The starting design is a 63-residue minibinder that lies against UPF0125 protein IFO71_02045, from Gammaproteobacteria, mainly through its second strand and first helix.

Target sequence: MSKSIEVDVVYAEAARQWRWRLSLPAGSTVADAIAACPIAQLRPQWSVEQAGVGLFGRSVAPDCELTAGDRVELYRPLLCDPKEVRRQRALRER

Starting binder: SEERYDFILIYIARDGGKKKLAIVFFEGTREEVRRDLERYAEVQKEIDREVYERVKRILERVQ

The predicted pose of the binder on its target:
Amino acid sequence: MSKSIEVDVVYAEAARQWRWRLSLPAGSTVADAIAACPIAQLRPQWSVEQAGVGLFGRSVAPDCELTAGDRVELYRPLLCDPKEVRRQRALRER
Amino acid sequence: SEERYDFILIYIARDGGKKKLAIVFFEGTREEVRRDLERYAEVQKEIDREVYERVKRILERVQ
């Protein structure tokens, strides 16, 4: 029997955000958190390969091991010019 | 009575040379938001100074 850890998974779009708090076995990876959260039902076209994932803003591989209190962030693909994304970032910082 | 906070942070995250659009949010009571933002700042201090400074500025608003 392994102990459990609690982690958050967050996913955001321009108009809406979701947060899921998961209890996973100790030793679970980012991939395990992705599989356990409802992202596949919510957005069937989302994929880690296209969008990427991070821990507190640090991009990581899906096989990265989690620790209690980790915040797994499901990103989105970059769909526009990086200059445009930087401008949007500046406008949303309030 | 208890004030709730809602911040959204949009930035370009780096993944081994690839760039991804990060849209992240911090929602909750003052204490919950501070805790998440402090953890975020701790990580970003070592990898992205610009994002770190933005997070620090947000932290000043939640005290």

The binder's second strand makes backbone hydrogen bonds to target Arg71 and Arg76, while its first helix covers the target loop from Phe56 to Arg58. All structures and effects on binding here are computed predictions, not measurements. Each mutant is built on and compared with the incumbent, the best design so far, and substitutions are always in the binder.

F26Q replaces a second-strand phenylalanine resting on target Arg71. It is predicted to be neutral and is not kept. Glutamine hydrogen bonds to that arginine, but the binder shifts and loses its backbone bond to target Arg76, so gains and losses may cancel.

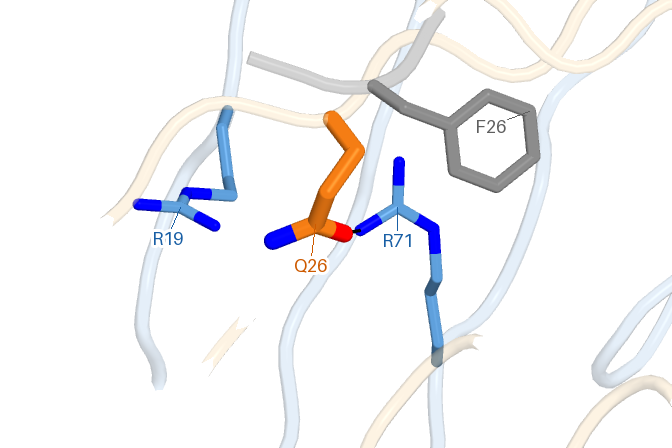
F26Q beside target Arg19 and Arg71, with the old side chain gray, the new one orange and target residues blue. In every panel, a dashed line is a polar contact in that particular model; the text goes by what most predictions agree on, which may be fewer bonds.

Q44E alters a first-helix glutamine that hydrogen bonds to the backbone of target Phe56 and Gly57. The prediction is deleterious, with no reliable binding pose. Glutamate cannot donate a hydrogen bond as the amide can, which probably matters beside backbone carbonyls.

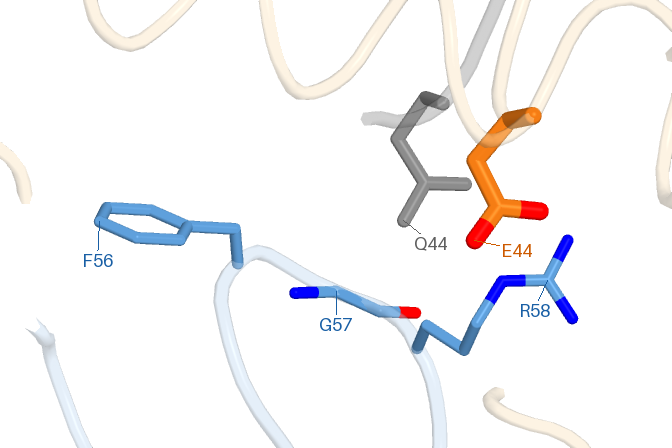
Q44E with target Phe56, Gly57 and Arg58.

Next door, V43F enlarges a valine that touches target Phe56 and Arg58. This is also predicted to be deleterious. The binder cannot be placed with confidence, perhaps because the ring is too bulky to fit against the loop.

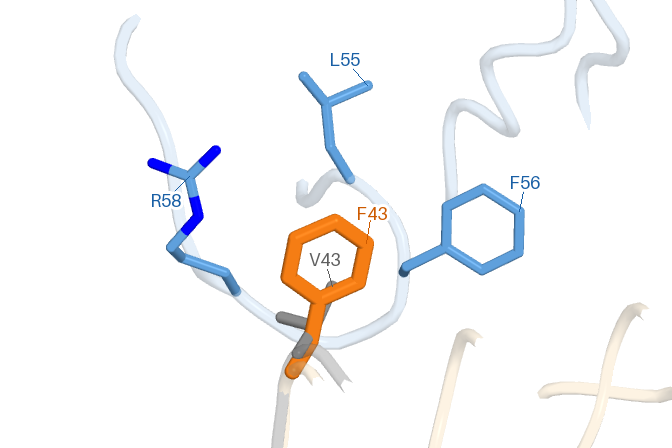
V43F with target Leu55, Phe56 and Arg58.

Y40E swaps out the first-helix tyrosine lying over target Phe56 and Gly57. The mutant comes out deleterious in the prediction, and its pose is uncertain. A small, charged carboxylate is presumably a poor replacement for a broad aromatic surface.

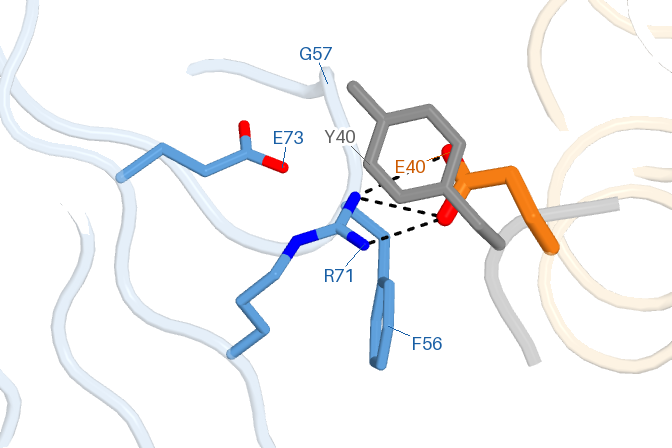
Y40E with target Phe56, Gly57, Arg71 and Glu73.

Y11W+F25Q+Y40A changes three aromatics. Binder Tyr11 hydrogen bonds to the backbone of target Gly57, Phe25 nestles among target Val10, Ala12, Gln17, Trp18 and Arg19, and binder Tyr40 covers the loop. Together they are predicted to be deleterious. No dependable pose emerges; losing two packing rings is a plausible cause, though the effects cannot be separated.

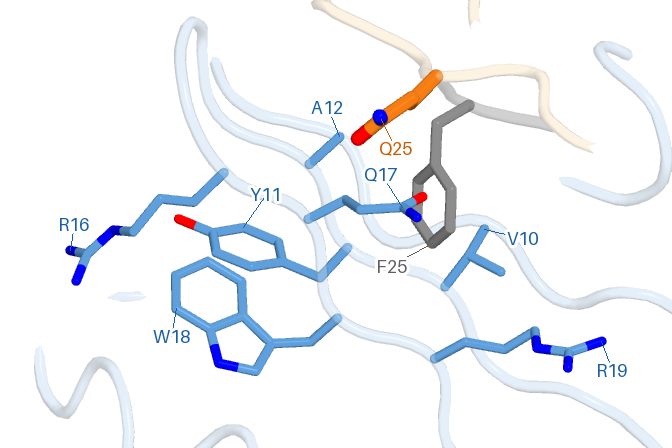
F25Q with target residues including Val10, Ala12 and Trp18.

In K19R+D36M+I58M, the original lysine leans on target Leu78, the aspartate grazes target Phe56 and Arg71, and the isoleucine has no lasting target contact. The combination is predicted to be beneficial and becomes the incumbent. Binder Met36 packs against target Phe56 and Arg71, while binder Arg19 only brushes target Leu78. Binder Tyr40 gains contact with target Arg71 and a hydrogen bond to target Glu73. Closer packing along the helix may be responsible, but no single substitution can take the credit.

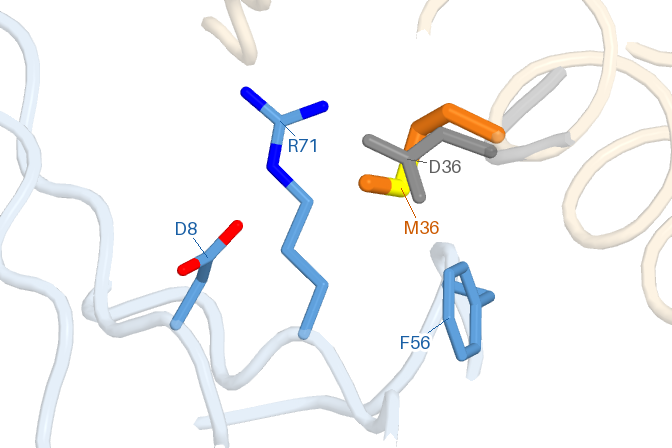
D36M with target Asp8, Phe56 and Arg71, the old binder overlaid on the new pose.

V24R puts a positive charge where a second-strand valine touches target Glu73. The predicted effect is neutral, so valine stays. No salt bridge appears: the arginine just skims target Tyr75, and the binder shifts, giving up contacts with target Trp18 and Gly57. A nearby opposite charge evidently does not guarantee pairing.

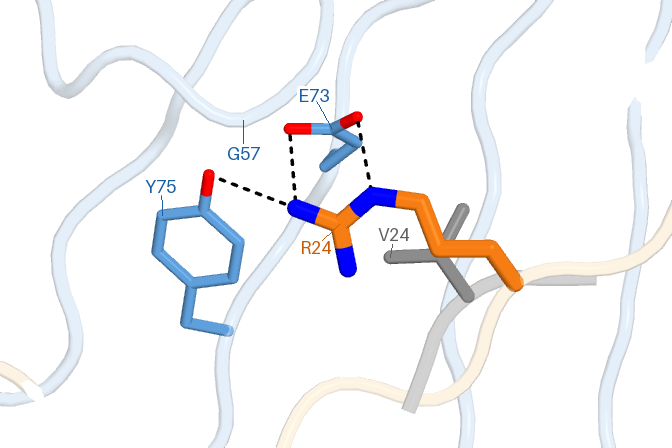
V24R with target Gly57, Glu73 and Tyr75, the old binder overlaid on the new pose.

F7A+R54V changes a first-strand and a second-helix residue, neither in steady contact with the target in the incumbent. The pair is predicted to be deleterious and leaves the pose unresolved. Interface contacts do not explain this, although an effect on the binder's own fold is possible.

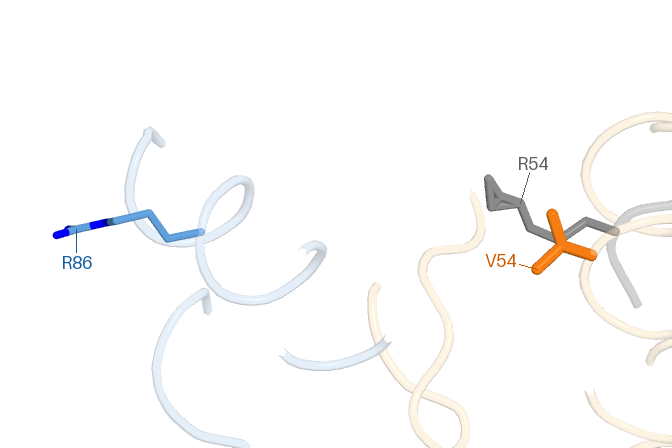
R54V with target Arg86.

I8T+K20I+Y40N replaces an isoleucine with no steady target contact, a lysine lightly touching target Gln50, Ala51, Gly52 and Leu78, and the tyrosine now spanning target Phe56, Gly57, Arg71 and Glu73. The prediction is strongly deleterious, without a credible pose. Losing binder Tyr40 is the likeliest cause, given Y40E, but the other substitutions may contribute.

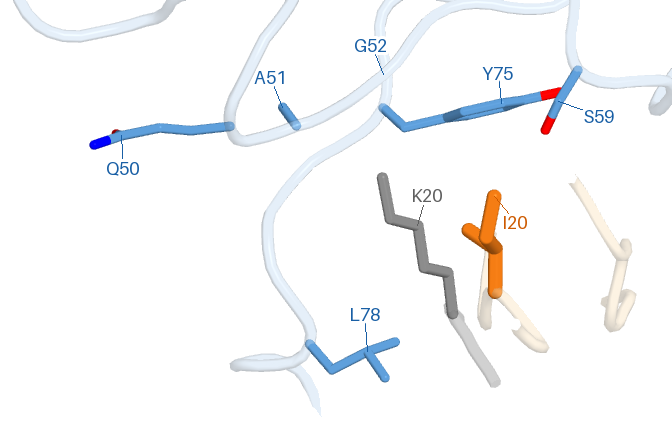
K20I overlaid on the earlier pose, with target residues including Gln50, Ala51 and Tyr75.

M36D+V43N restores aspartate where methionine meets target Phe56 and Arg71, and puts asparagine where valine meets target Phe56 and Arg58. This mutant is predicted to be strongly beneficial, and both substitutions carry forward. Binder Asn43 hydrogen bonds to the backbone of target Leu55 and Phe56 while still touching Arg58, and binder Asp36 rests on target Phe56. A compact amide satisfying the loop's backbone is an attractive explanation, though V43N is not tested alone.

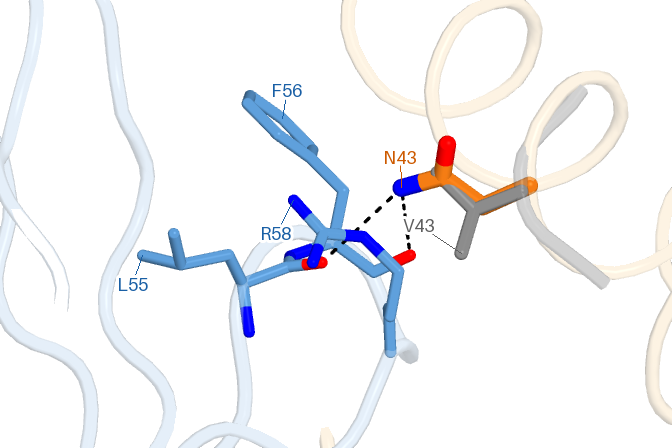
V43N with target Leu55, Phe56 and Arg58.

I12V+R19L+N43F changes that asparagine along with binder Ile12, which touches target Pro82, and binder Arg19, which touches target Leu78. A strongly deleterious effect is predicted, and the binder has no trustworthy placement. Phenylalanine cannot make the amide's hydrogen bonds and, as in V43F, may crowd the loop.

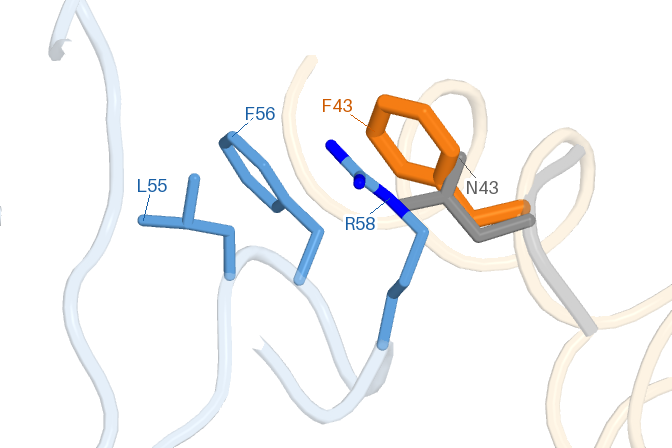
N43F with target Leu55, Phe56 and Arg58.

I8Y+I10E+V24E involves both strands. In the incumbent, binder Ile8 and Ile10 lie along the target stretch from Val85 to Glu93, and binder Val24 touches target Glu73. The set is predicted to be strongly deleterious. In the shifted pose, binder Tyr8 only grazes target Ala14 and binder Glu10 has no steady partner. Binder Glu24 forms a salt bridge with target Arg71 but sits near target Glu73. Lost packing and charge repulsion probably outweigh the new bridge.

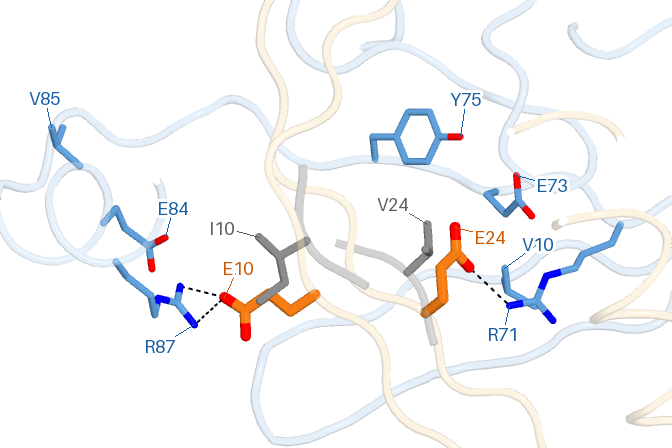
V24E and I10E with target residues including Arg71, Glu73 and Val85.

N43D+R54Y replaces the asparagine bonded to the target loop and an arginine lying near the like-charged target Arg86. The predicted result is strongly deleterious, with no settled pose. Aspartate has nearly the shape of asparagine but lacks its donor group, which suggests that hydrogen bonding matters here as well as size. A contribution from R54Y cannot be excluded.

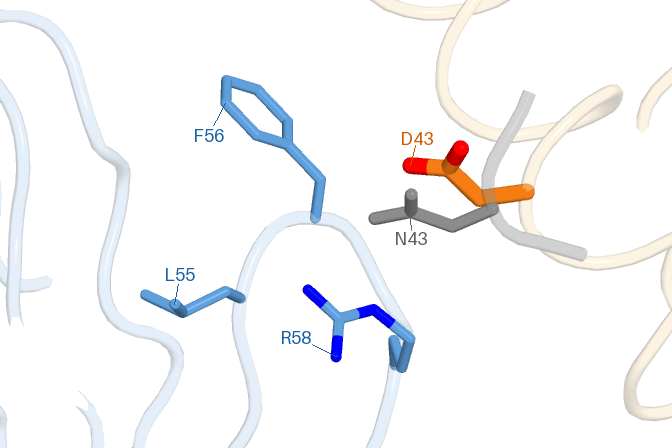
N43D with target Leu55, Phe56 and Arg58.

L21F+D36A changes a leucine that pairs with the backbone of target Arg76 and touches Leu78, plus the aspartate on target Phe56. It too is predicted to be strongly deleterious. Both new residues keep those contacts, and the phenylalanine adds target Gln88. Binder Ala13 loses touch with target Tyr75, but the contacts hardly explain so large a drop.

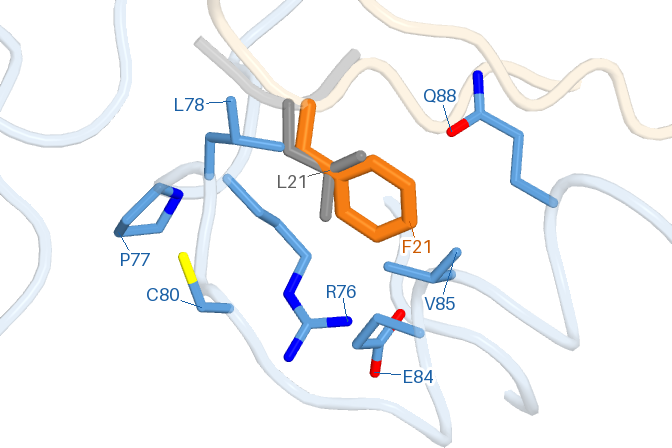
L21F with target residues including Arg76, Leu78 and Gln88.

K20F replaces a lysine that now hydrogen bonds to the backbone of target Gln50 and lies against Gln50, Ala51 and Tyr75. The substitution is predicted to be beneficial and joins the incumbent. The ring gives up the hydrogen bond, keeps the packing and adds target Gly52. A flat, rigid side chain probably covers these small residues better than a flexible, charged one.

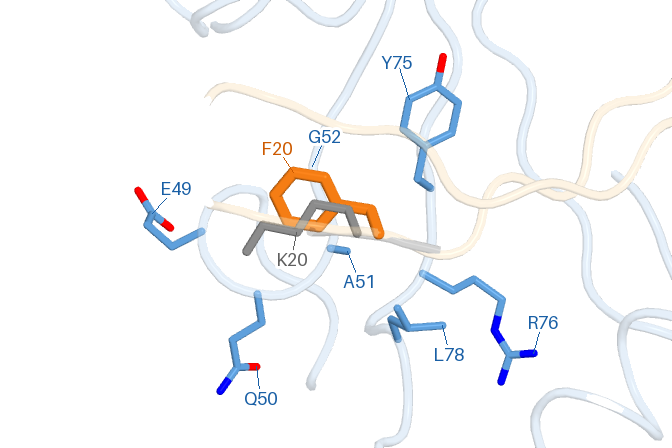
K20F with target residues including Gln50, Ala51, Gly52 and Tyr75.

A22I+E27R enlarges an alanine facing target Tyr75 and reverses the charge of a glutamate hydrogen bonded to target Gln17. The prediction is strongly deleterious. Isoleucine still touches the tyrosine, but arginine finds no steady partner, and contacts rearrange elsewhere, with binder Phe20 leaving target Gln50. Crowding, the lost hydrogen bond or both could be responsible.

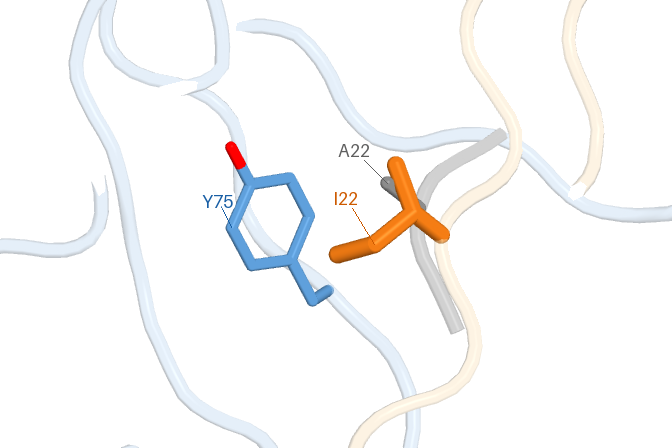
A22I with target Tyr75.

The best design overall is K19R+K20F+V43N+I58M, with position 36 back at its starting aspartate. Its modelled interface is confident, and it is predicted to be far better than the start.

Final binder: SEERYDFILIYIARDGGKRFLAIVFFEGTREEVRRDLERYAENQKEIDREVYERVKRMLERVQ

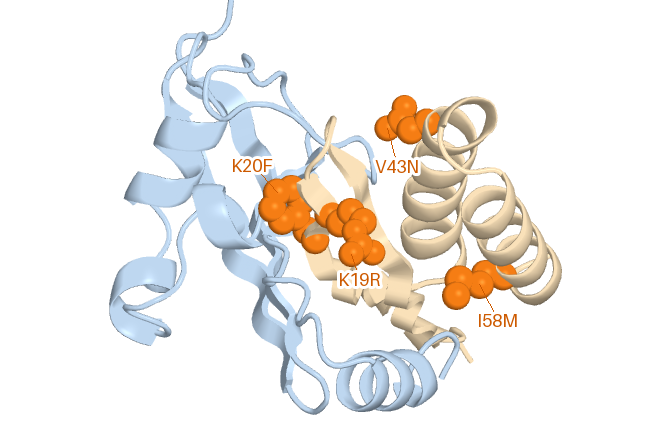
The final complex, with the target pale blue, the binder pale orange and side chains that differ from the start as orange spheres.

Against this target, the predictions favor a helix that both covers the Phe56 loop and hydrogen bonds to its backbone. On the binder, that means aromatic Tyr40 and the neutral amides Asn43 and Gln44, supported by Arg39 pairing with target Asp70. Along the binder's second strand, they favor a ring at position 20, Leu21 bonded to the backbone of target Arg76, and Phe25 on the patch around target Val10 and Trp18. The evidence is most direct for binder positions 20, 40, 43 and 44, each of which is changed alone at least once.

The predictions argue against glutamate at binder position 40 or 44 and a bulky ring at 43. With less certainty, because the substitutions come in combinations, they also disfavor aspartate at 43, larger side chains at 21 and 22, loss of the ring at 25, and an acidic residue at 24 beside target Glu73.